# Changes to an antibody Fv against an ancillary SecYEG translocon subunit

The target was the ancillary SecYEG translocon subunit/cell division coordinator CpoB TPR domain-containing protein from Nitrosomonadales, possibly a single domain of it.

Target sequence: MSAIASLQLANILAEEKNYEAALKLLEAPHDAGFEGLFSDLKGDVLVALGKKAEAKTAYENALLKLDMDGKYRSLTQQKLEALG

Starting Fv, numbered sequentially along each chain: VH: QVQLTESGPGLVAPSQSLSITCTVSGFSDIYYADHWVRQPPGKGLEWLVVILADDSKFYNSALKSRLSISKDNSKSQVFLKMNSLQTDDTAMYYCARQDDELYWGQGTTLTVSS VL: DIELTQSPATLSVTPGDSVSLSCRASQSVSSYLHWYQQKSHESPRLLIKYASTLESGIPSRFSGSGSGTDFTLSINSVETEDFGMYFCQQDYGAKLTFGGGTKLEIK

Modelled complex:
């Protein structure tokens, strides 16, 4: 399954609150070019699961890997700051 | 510092319903999950149910038809209800808050006996 | 649902012996596997978090290893206060699972 398809499916699963299945997809091997987006969504899932420390790590990794387009990076930064 | 205290009826007759309250004190943030776990005498731990901060609820599949969970954030309380009690529901009942780690209450004993 | 199988069910040892306890998951839990000690009439006590991280205040004779499906709790030179029940617990998703436990008892 392509990285884009996996990311889309993981997002649908997270919206449906199927957090375990979403997390499995997000931890599966994927194209390194998508690591920033995968790590960002993984942070969201971990927050919902009450795993704040792991969510912080995932958002930090996302900020290291997200491209310079700015819009996803800014939102990720806001989510990281909200964790404190 | 986080402390959890369970309060329940102690003794209940078969076929009746259980209500147990967990009171949480000593600060937690808004990113947590609250679990109920039971332990029959001399046996292992059995997970029952969780309520997440976003109000999502997940249940032990074998017990789902008999379980409900709710919370009152203004009182820092979490409630477990279990219907159709039988003698094999006799156990120590724990609440546990997941705030990264699980913080356990001391437990409350439920005995189901006619 | 994820099942955790602990082995052996009982370990009988003399103080000073070193032991290993096994926990196997029915599917990968990554490193979301934790080890607890439980003594009679007490709530579970966290020993090892995330497979291998020693909890603050736990003696260094305890250690954990593994990832995915196979996990080990090791106790180097068992002391008399170590006798009791040991459980593994997973929290990969929202649902928790506990292993059936290993009883560590004096020989």
């Amino acid at each position: 399954m392509s990285a884009i398809a996996s990311l889309q499916l993981a997002n649908i699963l997270a919206e449906e609150k199927n957090y375990e299945a979403a997390l499995k997809l997000l931890e599966a091997p994927h194209d390194a070019g998508f690591e920033g987006l995968f790590s960002d969504l993984k942070g969201d899932v971990l927050v919902a699961l009450g795993k704040k420390a792991e969510a912080k790590t995932a958002y930090e990794n996302a900020l290291l890997k997200l491209d310079m387009d700015g819009k996803y990076r800014s939102l990720t930064q806001q989510k990281l700051e909200a964790l404190g | 510092q986080v402390q959890l205290t369970e309060s329940g009826p102690g003794l209940v007759a078969p076929s009746q319903s259980l209500s147990i309250t967990c009171t949480v004190s000593g600060f937690s943030d808004i990113y947590y999950a609250d679990h109920w776990v039971r332990q029959p005498p001399g046996k292992g731990l059995e997970w029952l149910v969780v309520i997440l901060a976003d109000d999502s609820k997940f249940y032990n599949s074998a017990l789902k038809s008999r379980l409900s969970i709710s919370k009152d954030n203004s009182k820092s309380q979490v409630f477990l209800k279990m219907n159709s009690l039988q003698t094999d529901d006799t156990a120590m009942y724990y609440c546990a808050r997941q705030d990264d780690e699980l913080y356990w209450g001391q437990g409350t004993t439920l005995t189901v006996s006619s | 649902d994820i099942e955790l199988t602990q082995s052996p069910a009982t370990l009988s040892v003399t103080p000073g012996d070193s032991v290993s306890l096994s926990c196997r998951a029915s599917q990968s839990v990554s490193s979301y596997l934790h080890w607890y000690q439980q003594k009679s009439h007490e709530s579970p006590r966290l020993l090892i978090k995330y497979a291998s991280t020693l909890e603050s205040g736990i003696p260094s004779r305890f250690s954990g290893s593994g990832s995915g499906t196979d996990f080990t709790l090791s106790i180097n030179s068992v002391e008399t206060e170590d006798f009791g029940m040991y459980f593994c617990q997973q929290d990969y998703g929202a649902k928790l699972t506990f292993g059936g436990g290993t009883k560590l008892e004096i020989k």

All structures and binding outcomes here are predictions from a modelled interface, not measurements.

## Heavy Tyr32Lys

Introducing heavy Tyr32Lys was predicted to lower binding sharply. The tyrosine, in CDR-H1, had only grazed target Gly50, and the mutant could not be placed reliably on the target. A positive charge near target Lys51 and Lys52 may have been unfavorable, or the ring may have supported the antibody's own loops.

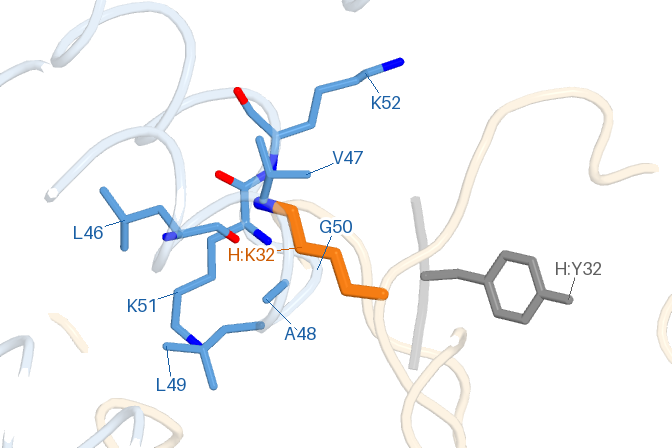
Heavy Tyr32Lys overlaid on the parent's pose near target Gly50, Lys51 and Lys52, with the old side chain gray, the new one orange and target residues blue. Only one of the repeated predictions is pictured each time, with dashes for its possible hydrogen bonds; the description keeps to bonds found in a majority of the models.

## Light Gly93Arg

The takeaway for light Gly93Arg was that predicted binding deteriorated severely. This CDR-L3 glycine had brushed target Glu20, Leu49 and Lys51, and with arginine no dependable complex emerged. The loop probably needed either the small size of glycine or its backbone freedom.

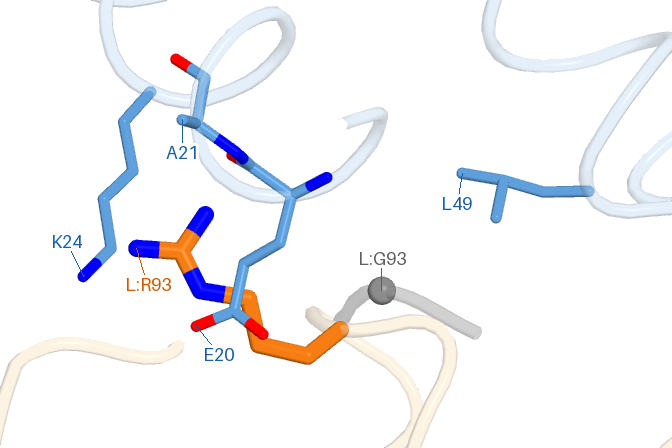
Light Gly93Arg overlaid on the parent's pose beside target Glu20, Lys24 and Leu49.

## Light Asp91Thr

With light Asp91Thr applied, modelled binding was greatly reduced. The CDR-L3 aspartate had rested against target Lys51, holding it through a salt bridge and a backbone hydrogen bond. The mutant had no trustworthy binding position. Threonine is neutral and branches close to the backbone, so both charge and shape could have mattered.

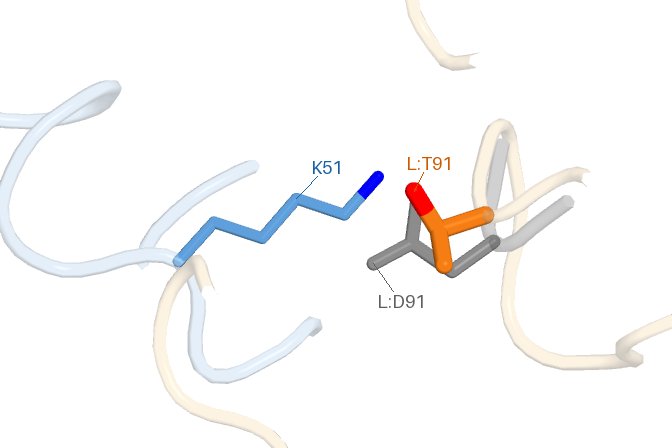
Light Asp91Thr beside target Lys51.

## Light Ala94Arg

When introduced into the Fv, light Ala94Arg impaired predicted binding. The alanine, also in CDR-L3, had made only glancing contact with target Leu49, and the mutant's placement was uncertain. A long, charged side chain was presumably hard to accommodate beside that leucine. The starting Fv remained the parent sequence.

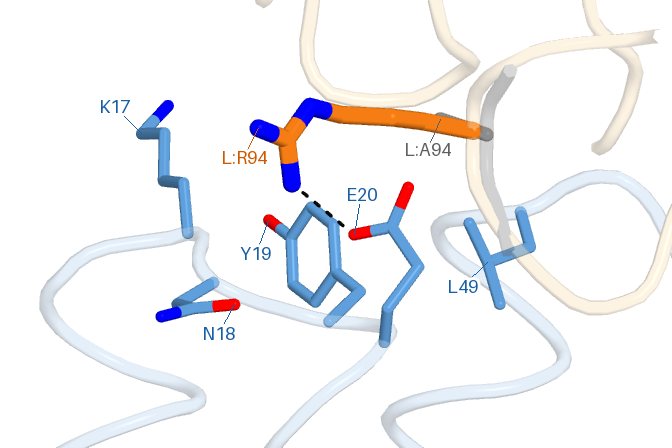
Light Ala94Arg near target Lys17, Tyr19, Glu20 and Leu49.

## Heavy Gln98Met

With heavy Gln98Met, the complex was expected to form more readily. The CDR-H3 glutamine had skimmed target Leu49, Gly50 and Lys51, whereas methionine settled against Gly50. Light Tyr32 also gained packing and a hydrogen bond with target Glu54. A flexible, nonpolar side chain may have suited this turn better than an amide without a hydrogen-bond partner on the target. The change entered the parent sequence.

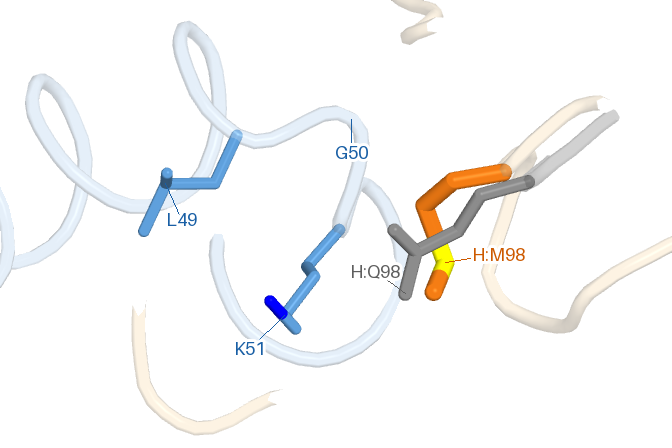
Heavy Gln98Met beside target Leu49, Gly50 and Lys51.

## Heavy Phe58Tyr

For heavy Phe58Tyr, the predicted binding was about unchanged from the parent sequence. The CDR-H2 phenylalanine had lain against target Lys17, while tyrosine hydrogen-bonded to the backbone of Lys17 and Tyr19. The gain was apparently offset elsewhere: heavy Asp54 lost its salt bridge to Lys17, heavy Met98 its packing with Gly50, and light Gln27 its hydrogen bond to Glu20. Phenylalanine was retained.

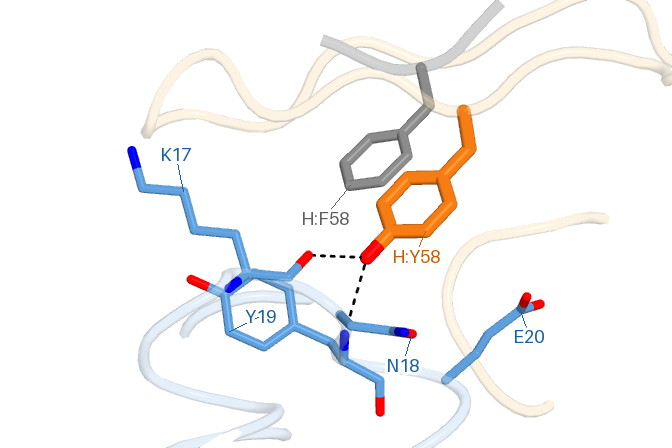
Heavy Phe58Tyr beside target Lys17, Asn18, Tyr19 and Glu20.

## Heavy Asp99Lys

Introducing heavy Asp99Lys was predicted to lower binding. The CDR-H3 aspartate had formed a salt bridge with target Lys52, and the lysine merely brushed Gly50. Packing was also lost between heavy Met98 and Gly50 and between heavy Asp100 and Lys52. Repulsion between the new lysine and Lys52 was a plausible cause, and the change was dropped.

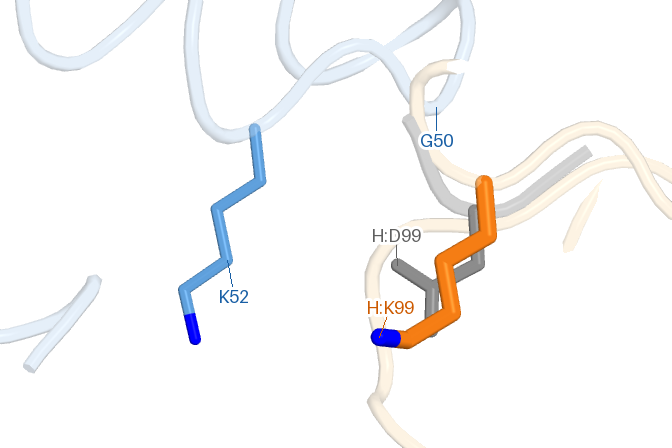
Heavy Asp99Lys near target Gly50 and Lys52.

## Heavy Asp100Val

For heavy Asp100Val, the takeaway was a steep fall in predicted binding. This CDR-H3 aspartate had made a main-chain hydrogen bond with target Gly50 and had both hydrogen-bonded to the backbone of Lys52 and Ala53 and nestled against them. Valine gave no reliable complex. Exposed backbone NH groups at the start of a helix favor an acceptor such as a carboxylate, which valine could not supply.

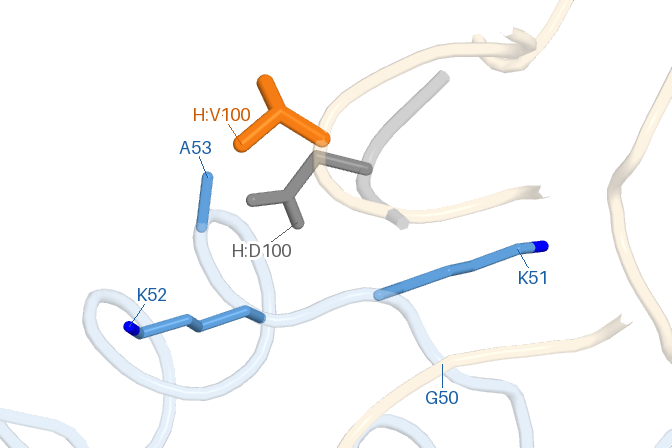
Heavy Asp100Val beside target Gly50, Lys51, Lys52 and Ala53.

## Heavy Asp99Gln

With heavy Asp99Gln applied, modelled binding was enhanced. Like lysine before it, glutamine gave up the salt bridge to target Lys52 and only grazed Gly50, and heavy Met98 again lost its packing with Gly50. The contacts therefore did not explain the gain. One possibility was that a neutral residue eased the crowding of negative charge beside heavy Asp100 without repelling Lys52. The parent sequence now carried heavy Gln98Met/Asp99Gln.

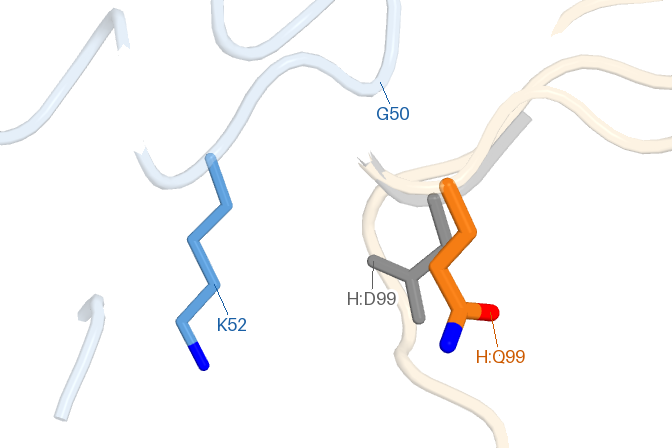
Heavy Asp99Gln near target Gly50 and Lys52.

## Heavy Asp100Gln

When introduced into this parent sequence, heavy Asp100Gln severely impaired predicted binding. The aspartate's hydrogen bonds to the backbone of target Gly50, Lys52 and Ala53 gave way to a complex that could not be modelled with confidence. Glutamine can accept hydrogen bonds, but it is longer and uncharged, which suggested that polarity alone was insufficient here.

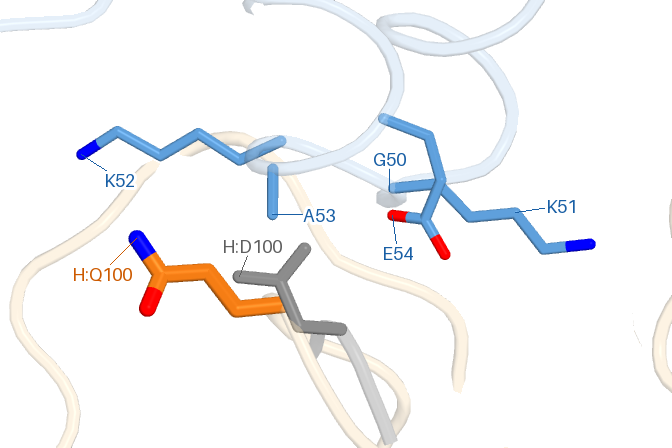
Heavy Asp100Gln beside the target stretch from Gly50 to Glu54.

## Heavy Asp29Gly

With heavy Asp29Gly, the complex was expected to form far less readily. The CDR-H1 aspartate had made a salt bridge with target Lys52, and glycine kept no lasting contact with the target. Heavy Met98 also lost its packing against Lys51. With heavy position 99 already neutral, Asp29 may have been especially important as the charge partner of Lys52.

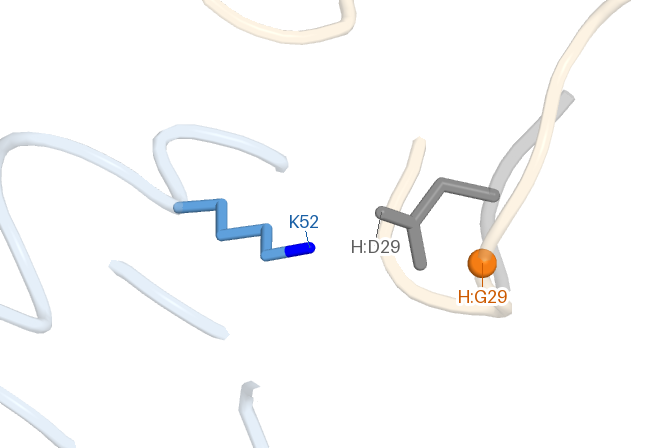
Heavy Asp29Gly near target Lys52.

## Heavy Asp100Trp

The prediction for heavy Asp100Trp was much weaker binding than the parent sequence. No credible arrangement on the target replaced the one in which aspartate had gripped the backbone at Gly50, Lys52 and Ala53. The bulky indole had no acceptor to offer those backbone groups and probably did not fit.

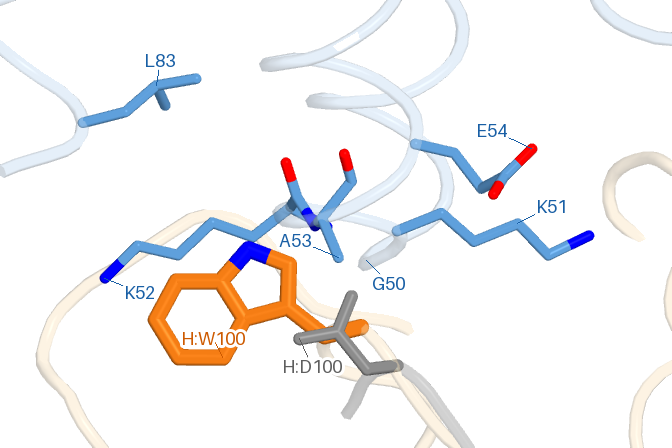
Heavy Asp100Trp overlaid on the parent's pose near target Gly50 to Glu54 and Leu83.

## Heavy Tyr32Phe

Introducing heavy Tyr32Phe was predicted to leave binding intact. Tyrosine had lightly touched target Ala48 and Gly50, and phenylalanine touched only Gly50. Heavy Tyr31 gained a hydrogen bond to the backbone of target Ala82, heavy Ala53 a main-chain bond with target Ala48, and heavy Leu52 packing with target Leu49, while heavy Ser56 lost its hydrogen bond to Lys17. Taken with the lysine mutant, this suggested that the ring mattered more than the hydroxyl. Tyrosine stayed in the parent sequence.

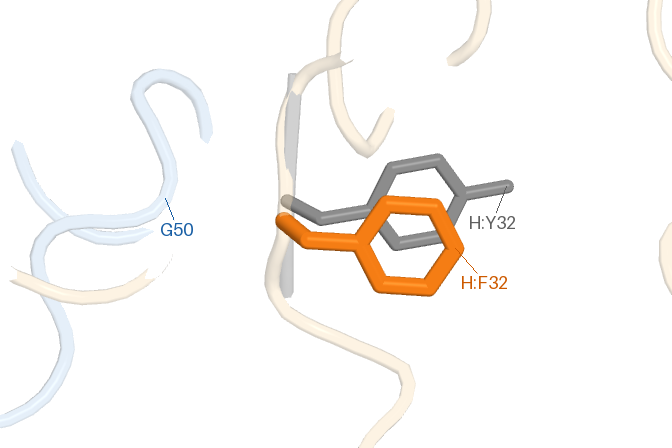
Heavy Tyr32Phe beside target Gly50.

## Heavy Asp29Asn

The takeaway for heavy Asp29Asn was that predicted binding deteriorated sharply. The salt bridge to target Lys52 shrank to a faint contact. Asparagine keeps nearly the shape of aspartate, so this mutant, together with the glycine one, pointed to the negative charge as the essential feature.

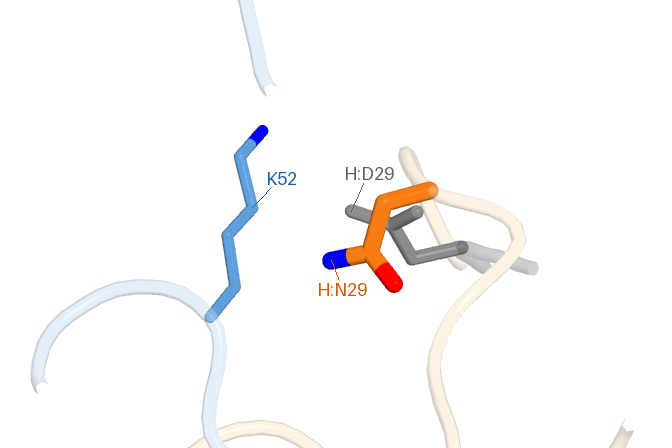
Heavy Asp29Asn near target Lys52.

## Heavy Phe58Ile

With heavy Phe58Ile applied, modelled binding was enhanced. Isoleucine lay against target Lys17 and Tyr19, as phenylalanine had in this parent sequence. Heavy Tyr31 gained a hydrogen bond to the backbone of target Ala82, and heavy Ala53 gained packing and a main-chain bond with target Ala48. Lost were the hydrogen bond from heavy Ser56 to Lys17, the packing of heavy Asp100 with Lys52, and the salt bridge from light Asp91 to Lys51.

The smaller side chain may have let the heavy chain sit more snugly. However, the same new hydrogen bonds had appeared with heavy Tyr32Phe without benefit, so they were not a full explanation. The change joined the parent sequence.

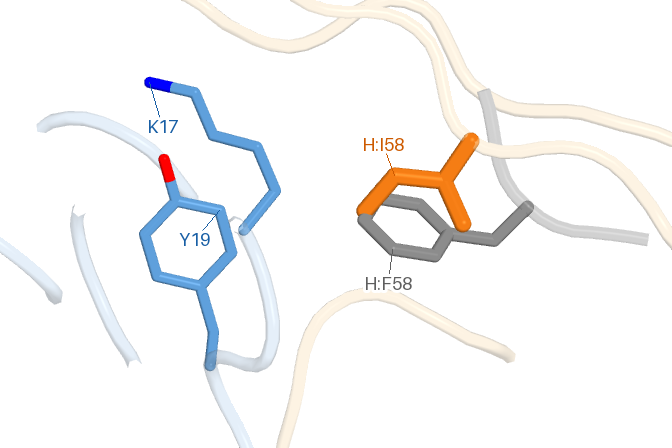
Heavy Phe58Ile beside target Lys17 and Tyr19.

## Light Asp91Glu

When introduced into the Fv, light Asp91Glu greatly impaired predicted binding. Glutamate kept the backbone hydrogen bond to target Lys51 and even restored the salt bridge. However, light Tyr32 lost its packing with Lys51, and light Tyr92 its packing with Glu27. The longer side chain may have disturbed these tyrosines, at a cost the ion pair did not repay.

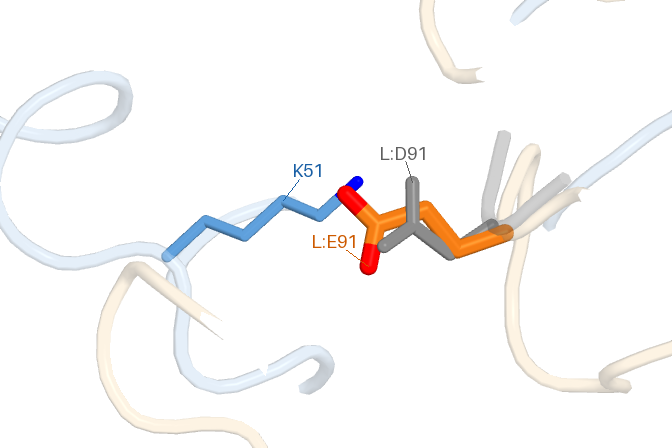
Light Asp91Glu beside target Lys51.

## Heavy Asp100Glu

With heavy Asp100Glu, the complex was expected to form less readily. Glutamate kept the hydrogen bonds to the backbone of target Gly50, Lys52 and Ala53 and added packing with the latter two, so the contacts did not account for the decline. It cost less than valine, glutamine or tryptophan had, suggesting that the carboxylate mattered most and that aspartate's shorter reach positioned it best. The change was not kept.

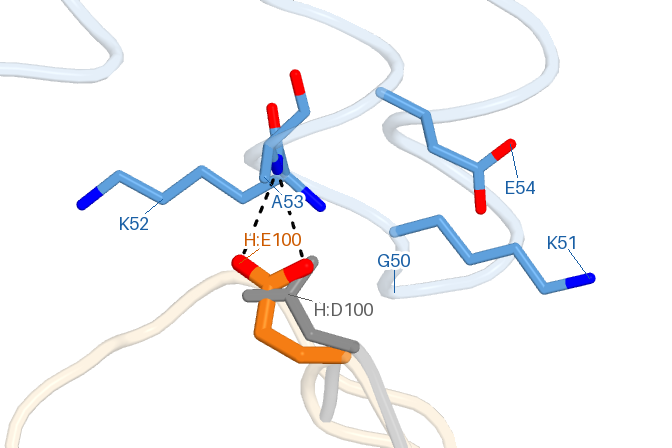
Heavy Asp100Glu beside the target stretch from Gly50 to Glu54.

## The final design and what the target favored

The best design carried heavy Phe58Ile/Gln98Met/Asp99Gln and an unchanged light chain. It was predicted to bind far better than the starting Fv, with a confidently modelled interface.

Final sequence: VH: QVQLTESGPGLVAPSQSLSITCTVSGFSDIYYADHWVRQPPGKGLEWLVVILADDSKIYNSALKSRLSISKDNSKSQVFLKMNSLQTDDTAMYYCARMQDELYWGQGTTLTVSS VL: DIELTQSPATLSVTPGDSVSLSCRASQSVSSYLHWYQQKSHESPRLLIKYASTLESGIPSRFSGSGSGTDFTLSINSVETEDFGMYFCQQDYGAKLTFGGGTKLEIK

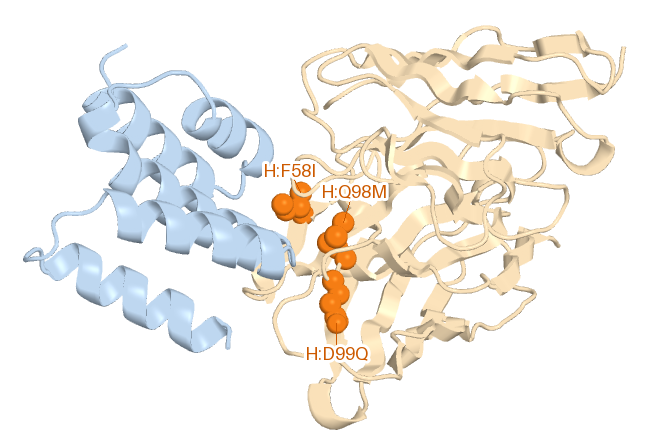
The whole final complex, with the target pale blue, the Fv pale orange and the side chains that differ from the start as orange spheres.

The predictions favored a binder built around the target's Gly50–Lys51 turn and the helix beginning at Lys52. Aspartate was preferred at heavy 100 to hydrogen-bond with the backbone there, at heavy 29 to pair with Lys52, and at light 91 beside Lys51. Every replacement tried at these positions lowered predicted binding, including those that kept the charge.

Around them, the predictions favored nonpolar methionine at heavy 98 against Gly50 and Lys51, neutral glutamine at heavy 99, an aromatic ring at heavy 32, and isoleucine over an aromatic at heavy 58 against Lys17 and Tyr19. Other positions carried the final interface but were never varied. Heavy Tyr31 covered target Val47, Lys52 and Leu83, heavy Leu52 and Asp54 engaged Tyr19, and Asp54 also paired with Lys17. Light Tyr32 met Lys51 and Glu54, and light Tyr92 lay along the helix from Glu20 to Glu27.

The predictions argued against lysine at heavy 32 or 99, near the target's own lysines, and against arginine in place of the small residues at light 93 and 94. They also cautioned against judging a change by salt bridges alone, since heavy Asp99Gln improved modelled binding while losing one and light Asp91Glu weakened it while gaining one.